Substitutions in a minibinder designed against a SiaC family protein

The target was a SiaC family regulatory phosphoprotein domain-containing protein from Bacteroidota.

Target sequence: MEKQFYFPGSEDKPKINFDPKNNVFEIMGNSYPEESPKFYIPLINWVTEYSNYANDKTHVVCKFEYFNSLSAKLLYELFFELQKITESGKKVSISWYYDPNDHFILEKGQEYKNVLEIPFDLISY

Starting binder sequence: QKLTEEELLELYDDFFDAFLSRFRSRSSGPVSPEQKRKNREELNKMFEIMDKEFEKELEKLKKQ

Backbone model:
Amino acid sequence: MEKQFYFPGSEDKPKINFDPKNNVFEIMGNSYPEESPKFYIPLINWVTEYSNYANDKTHVVCKFEYFNSLSAKLLYELFFELQKITESGKKVSISWYYDPNDHFILEKGQEYKNVLEIPFDLISY
Amino acid sequence: QKLTEEELLELYDDFFDAFLSRFRSRSSGPVSPEQKRKNREELNKMFEIMDKEFEKELEKLKKQ
């Protein structure tokens, strides 16, 4: 049974590599897909299923260049789904990378950090 | 002009994003775990309210 969620990325959709076998979880690039729910709901559902066999420690790396409001809402839903994994005693954390010259990405990271209970590290490039 | 379904969704998502931004500057210092929990609960409750209003307005659009 294959358990990786992979999307190579494009101009308007981020690269996604959620790979439990190698314990790599990363999202990077731009996110302004024409239909944001269609793009993100499969990943959110994948995380729900992953929670049934989650690794003891899941560390997610986020390296966004830009994302729109629709993506911001769906990213929150993704992060909250990831946080729910901790209810079984597993550990989840997020590293949020930002360009110090890009106030938007930093500010969104601060907002997510202040509503999520899991470790959420803001890391400047 | 009446809103399309896409325009209605965009307005609700824009409101969510604006609502989320209030947590960026809620305090001048580090946010405690308890405060993070309260922030998340407040955000989730607003999200539920907005989803119900979205569905209600979507039904109105279907009657046009």
């Amino acid at each position: 049974m294959e358990k990786q969620f992979y999307f190579p990325g494009s101009e308007d959709k981020p690269k996604i590599n959620f790979d439990p076998k190698n314990n790599v979880f990363e999202i990077m690039g731009n996110s302004y897909p024409e239909e944001s729910p269609k793009f993100y709901i499969p990943l959110i559902n994948w995380v729900t299923e992953y929670s049934n066999y989650a690794n003891d420690k899941t560390h997610v790396v986020c390296k966004f260049e830009y994302f729109n409001s629709l993506s911001a809402k769906l990213l929150y839903e993704l992060f909250f789904e990831l946080q729910k994994i901790t209810e079984s005693g597993k550990k989840v954390s997020i590293s949020w990378y930002y360009d110090p010259n890009d106030h938007f990405i930093l500010e969104k990271g601060q907002e997510y950090k202040n509503v999520l209970e899991i470790p959420f590290d803001l890391i400047s490039y | 002009q009446k809103l399309t379904e896409e325009e209605l969704l965009e307005l609700y998502d824009d409101f969510f994003d604006a609502f989320l931004s209030r947590f960026r500057s809620r305090s001048s210092g580090p946010v405690s775990p308890e405060q993070k929990r309260k922030n998340r609960e407040e955000l989730n409750k607003m999200f539920e309210i907005m989803d119900k209003e979205f569905e209600k307005e979507l039904e109105k659009l279907k009657k046009q």

Nothing was measured in the laboratory; all structures and outcomes were computed predictions.

Round 1 introduced R37->Q and L43->G into the binder's second helix and gave a predicted loss. In the starting design, R37 had formed a salt bridge with target E117, and L43 had rested against target Y76 and V115. The variant could not be placed reliably on the target. Glycine removes a hydrophobic side chain and destabilizes helices, although the lost charge may also have mattered.

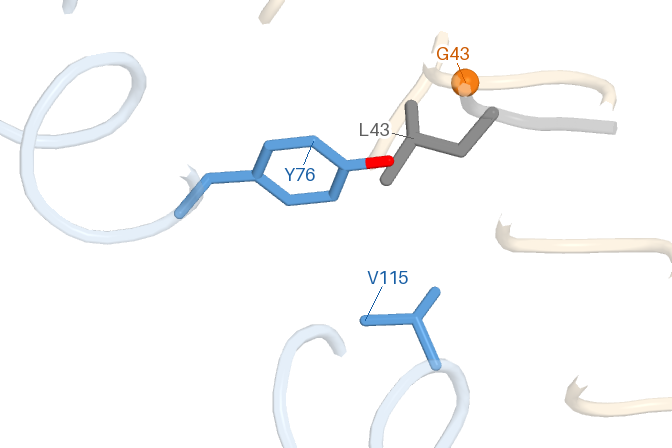
L43->G beside target Y76 and V115, with the old side chain in gray, the new in orange and target residues in blue. Here and below, any dashes link polar atoms that lie close in one sampled model; the description keeps to bonds found in a majority of the models.

In round 2, F16->Y and L20->Y in the first helix, together with L43->F, were predicted to diminish binding. F16 had contacted target K73 and Y76, and L20 target E111, Y112 and V115. No dependable complex emerged. All three replacements were larger, suggesting that this hydrophobic core had little room for extra bulk or hydroxyl groups.

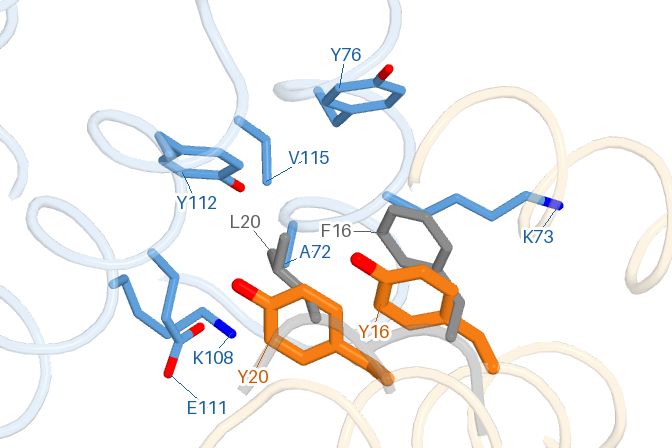
L20->Y and F16->Y, overlaid on the parent's pose, with target K73, Y76, E111, Y112 and V115.

Round 3 paired D13->Y in the first helix with K36->Y in the second, a combination expected to hurt. D13 had touched target L70 and formed a salt bridge with target K73, while K36 had lain against target N114, near the like charge of target K113. The variant's position was uncertain, and any relief of that repulsion was apparently outweighed.

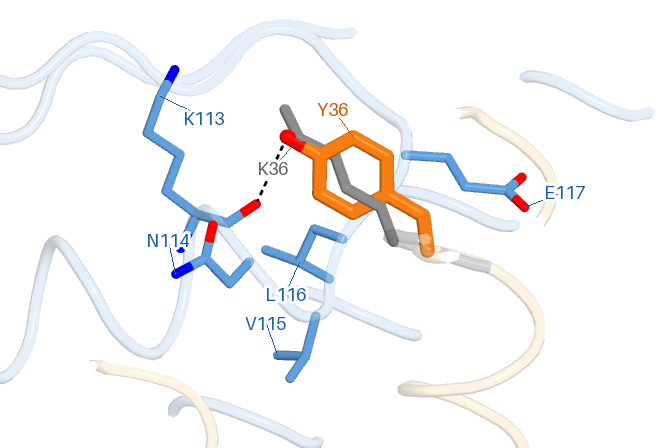
K36->Y with target residues K113 through E117.

L9->E and N39->G, tested in round 4, were predicted to be damaging. L9, in the first helix, had made hydrophobic contact with target L70. N39, in the second, had hydrogen-bonded to the backbone of target N114 and touched target V115. New contacts could not be assigned, but glutamate is a poor partner for leucine, and glycine has no side chain to supply that bond.

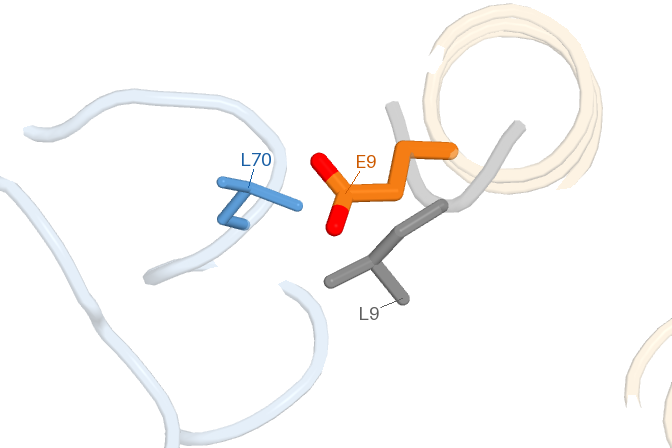
L9->E, overlaid on the parent's pose, with target L70.

Round 5 combined D13->V with N39->Y and produced a predicted loss. No binding mode was established. Valine could not reproduce the salt bridge to target K73, and tyrosine was probably too long to replace the asparagine's bond to the target backbone; either could have been responsible.

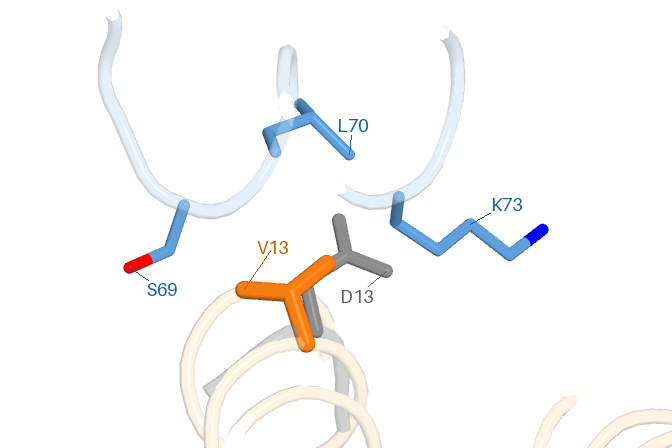
D13->V with target S69, L70 and K73.

In round 6, R37->L and R40->D were expected to hurt binding. Both second-helix arginines had formed salt bridges with target E117, and R40 had also leaned on target F80. The variant lacked a reliable placement, plausibly because E117 had lost both partners and would face a new negative charge.

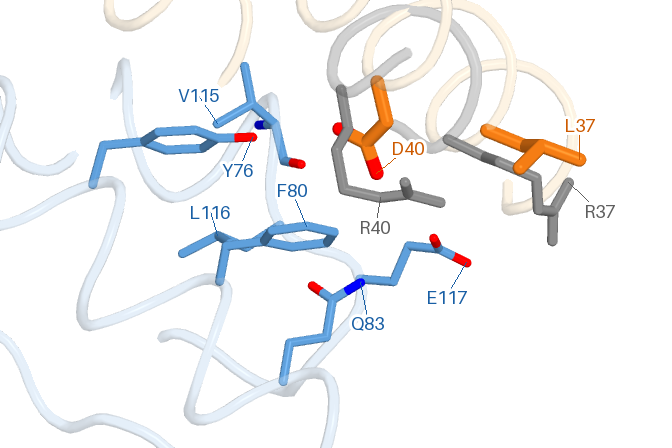
R40->D and R37->L, overlaid on the parent's pose, with target Y76, F80, Q83 and E117.

Round 7 brought together E10->D, R40->I and F47->W, which were predicted to diminish binding. E10, in the first helix, had made no consistent contact, whereas F47, in the second, had lain against target K73 and E77. The complex was uncertain, so removal of the R40 salt bridge and crowding by tryptophan both remained possible causes. The starting design was still the parent.

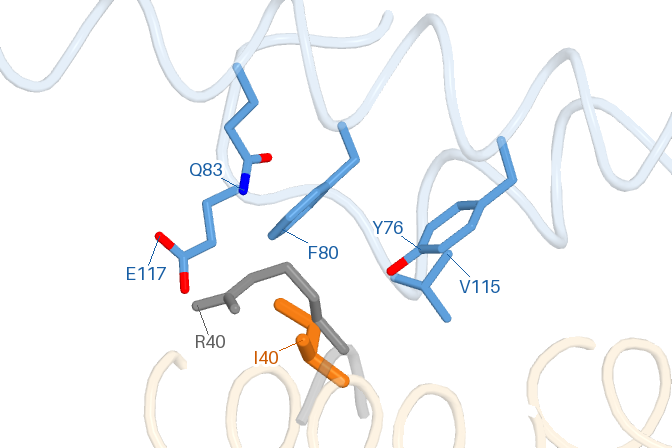
R40->I with target Y76, F80, Q83, V115 and E117.

Round 8 placed P33->Q and F47->M in the second helix and gave a large predicted gain. P33 had had no stable partner, but Q33 hydrogen-bonded to the backbone of target E117. M47 kept the contacts with target K73 and E77 and added Y76, perhaps because a flexible chain fitted better than a rigid ring. Binder F16 also reached target A72, and binder D17 no longer lay near the like charge of target E111. The substitutions were not tested separately, and both passed into the new parent.

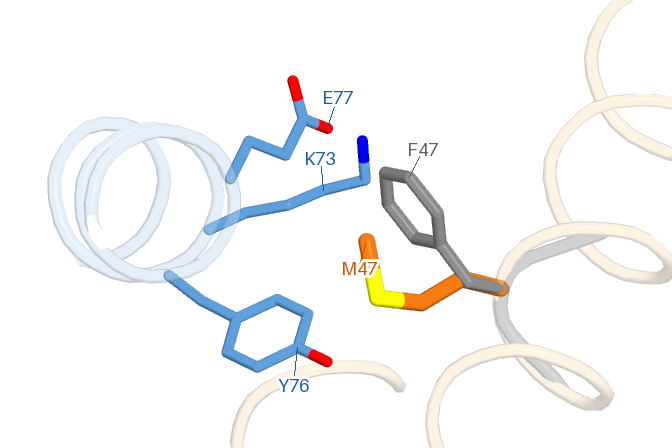
F47->M with target K73, Y76 and E77.

In round 9, R24->H and L43->W were predicted to be severely damaging. R24, in the loop between the helices, had formed salt bridges with target E107 and E111 and touched Q110. The variant had no trustworthy orientation. Those bridges may have been missed, or tryptophan may have been too large for the leucine's site by target Y76 and V115.

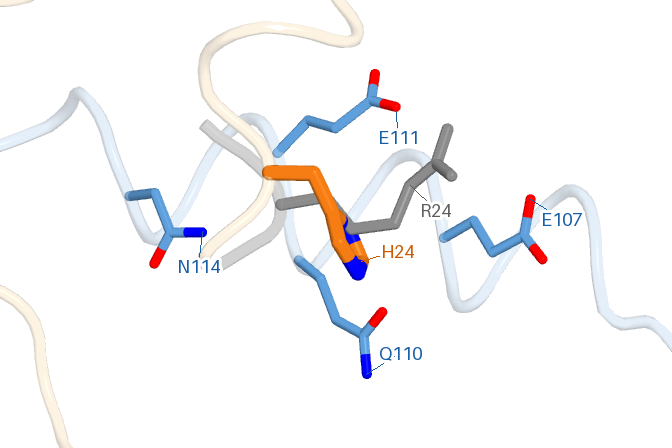
R24->H with target E107, Q110, E111 and N114.

R40->W and N44->I followed in round 10, with a large predicted loss. N44, one helical turn beyond R40, had hydrogen-bonded to target Y76. Although the new contacts were unresolved, these hydrophobic replacements were ill suited to preserving that bond or the salt bridge to target E117.

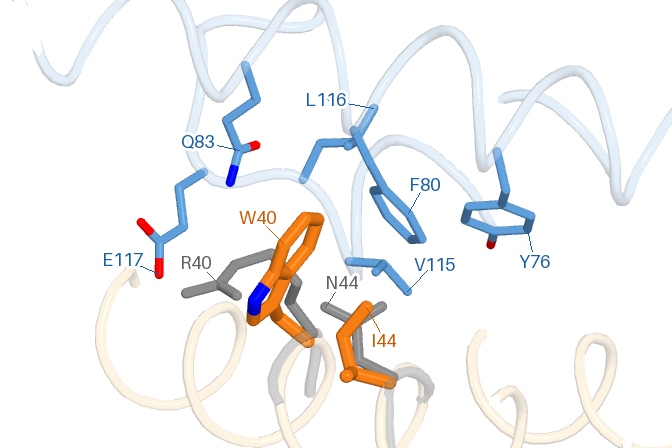
R40->W and N44->I with target Y76, F80, Q83 and E117.

Round 11 tested D13->L with R37->N, and the pair was predicted to be tolerated, with no clear change. In this parent, D13 touched target L70 and R37 touched target E117 without their earlier salt bridges, which may explain the tolerance. L13 contacted target S69 and L70, while N37 only grazed E117. Binder R40 gained contact with target V115, but binder D17 and L20 lost packing against target S69 and Y112, respectively. The parent was retained.

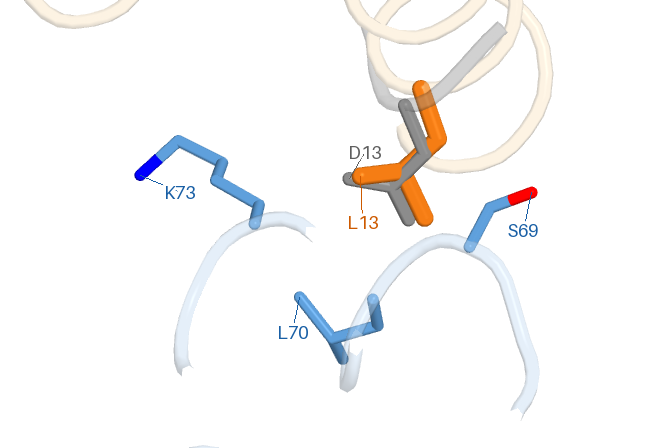
D13->L with target S69, L70 and K73.

In round 12, F23->H and L43->Y were predicted to diminish binding sharply. F23, at the end of the first helix, had made a backbone hydrogen bond to target N114 and, like L43, had covered target V115. No reliable complex was obtained. More polar rings probably suited this hydrophobic patch poorly, and smaller and larger replacements of L43 had now both accompanied losses.

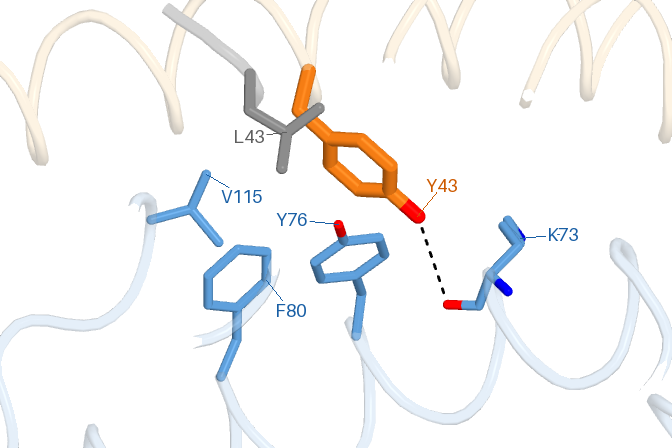
L43->Y with target K73, Y76, F80 and V115.

Round 13 joined K36->Y to R37->N and resulted in a large predicted loss. K36 had stretched along target N114 and L116, and the variant could not be positioned with confidence. Because R37->N had been tolerated in round 11, and K36->Y had also featured in the loss of round 3, the bulky tyrosine was the likelier cause.

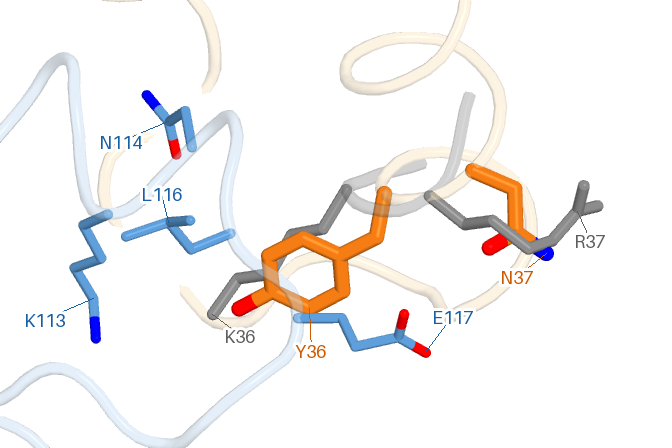
K36->Y and R37->N with target K113, N114, L116 and E117.

D17->P and L20->N, in round 14, were expected to hurt considerably. D17 had made a hydrogen bond to target S69 and a salt bridge to target K108. The modelled binding mode became uncertain. Proline probably disturbed the first helix, while asparagine would put a polar group where leucine had met target Y112 and V115.

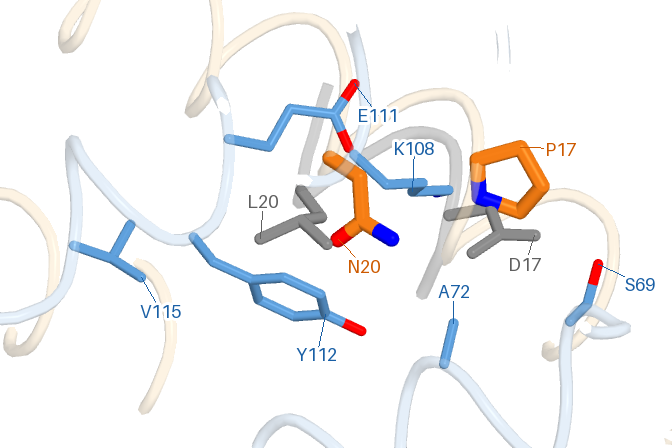
L20->N and D17->P, overlaid on the parent's pose, with target S69, K108, Y112 and V115.

In round 15, D13->G and D17->L were predicted to boost binding. G13 only brushed target S69 and L70. L17 gave up the aspartate's polar bonds but settled against target S69, A72 and K108, suggesting that nonpolar packing could serve this site at least as well as charge pairing. Binder D14 gained a backbone hydrogen bond to target S69, possibly because glycine allowed a closer approach, while binder R24 came near the like charge of target K108. This variant became the parent.

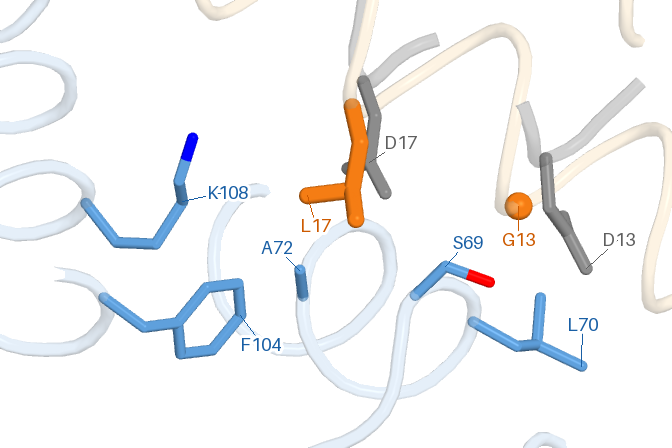
D17->L and D13->G with target S69, L70, A72, F104 and K108.

Round 16 introduced L9->I and F23->V, for a predicted loss. I9 scarcely reached target L70, and V23 kept contact with target V115 but lost the backbone hydrogen bond to target N114. Binder L17, V31 and R37 lost packing against target A72, N114 and E117, respectively, although binder Q33 gained it against E117 and R40 against V115. Hydrophobicity alone thus seemed insufficient at one or both positions, where beta-branched residues may have fitted the helix poorly.

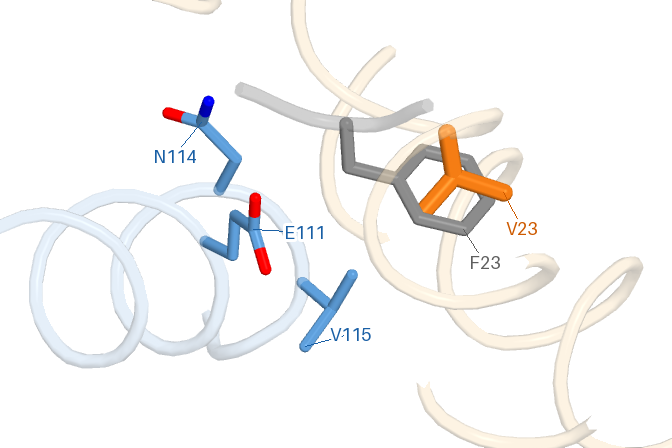
F23->V with target E111, N114 and V115.

L3->I, Y12->L and R24->G, combined in round 17, were predicted to be advantageous. Position 3, near the binder's N terminus, made no lasting contact before or after, and L12 in the first helix touched target K73 as Y12 had. G24 lost the salt bridges to target E107 and E111 and only skimmed E111 and N114, while binder L17 lost contact with target A72. Relief of the repulsion between R24 and target K108 may have helped, but the contacts did not clearly explain the gain. All three substitutions were carried forward.

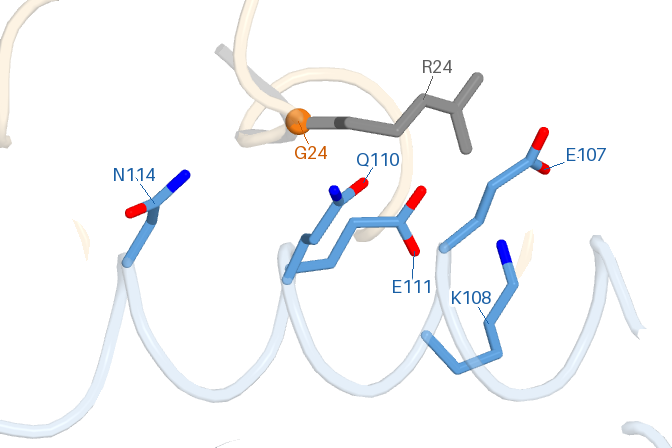
R24->G with target E107, K108, Q110, E111 and N114.

In round 18, S25->G and N44->H were predicted to be tolerated, leaving binding about the same. Loop residue S25 had lightly touched target N114, whereas G25 had no regular partner. H44 preserved the hydrogen bond and packing with target Y76 and added F80, while binder M47 lost contact with target K73. Keeping that hydrogen bond may have distinguished histidine from the isoleucine of round 10. Neither substitution was adopted.

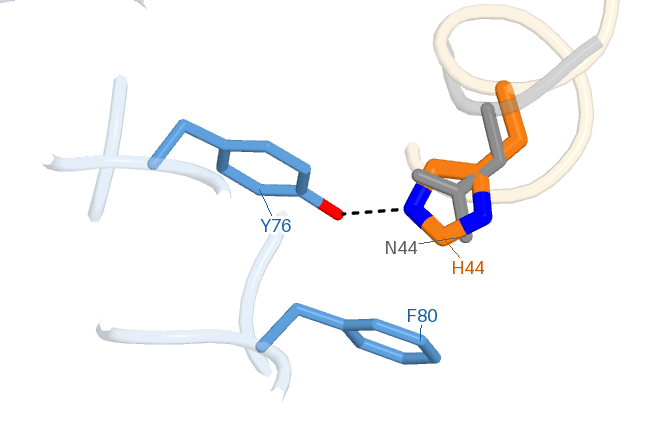
N44->H with target Y76 and F80.

The best design overall came from round 17 and represented a large predicted gain over the start, with a confidently modelled interface. It carried L3->I, Y12->L, D13->G, D17->L, R24->G, P33->Q and F47->M.

Final binder sequence: QKITEEELLELLGDFFLAFLSRFGSRSSGPVSQEQKRKNREELNKMMEIMDKEFEKELEKLKKQ

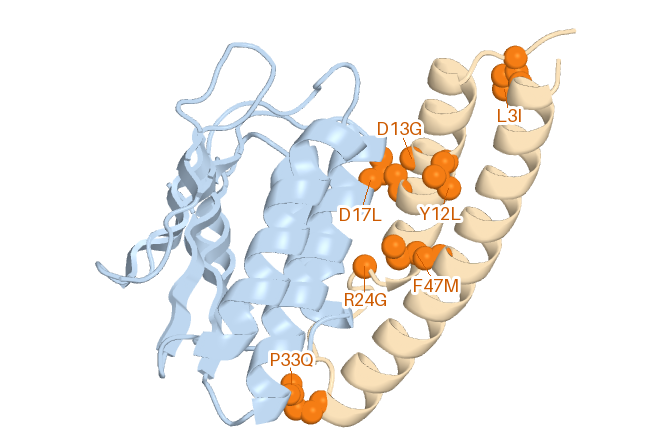
The final complex, with the target in pale blue, the binder in pale orange and side chains that differ from the start as orange spheres.

Because substitutions always came in groups, the preferences at individual positions remained inferences. The predictions favored a hydrophobic core of binder F16, L20, F23 and L43 over target Y76, Y112 and V115. Around it, they favored leucine at binder position 9 against target P37 and L70, leucine at 17 against target S69, F104 and K108, and flexible methionine at 47 against target K73, Y76 and E77. The polar anchors were the amides of binder Q33 and N39, bonded to the target backbone at E117 and N114, and hydrogen-bonding side chains at binder positions 14 and 44 for target S69 and Y76. Binder R40 and D51 supplied salt bridges to target E117 and K73, whereas the charges at binder positions 13, 17, 24 and 37 appeared dispensable. The predictions disfavored variants that enlarged, hollowed out or added polarity to the core, put proline in the first helix or beta-branched residues at 9 and 23, placed tyrosine at 36, or replaced binder N39 or R40.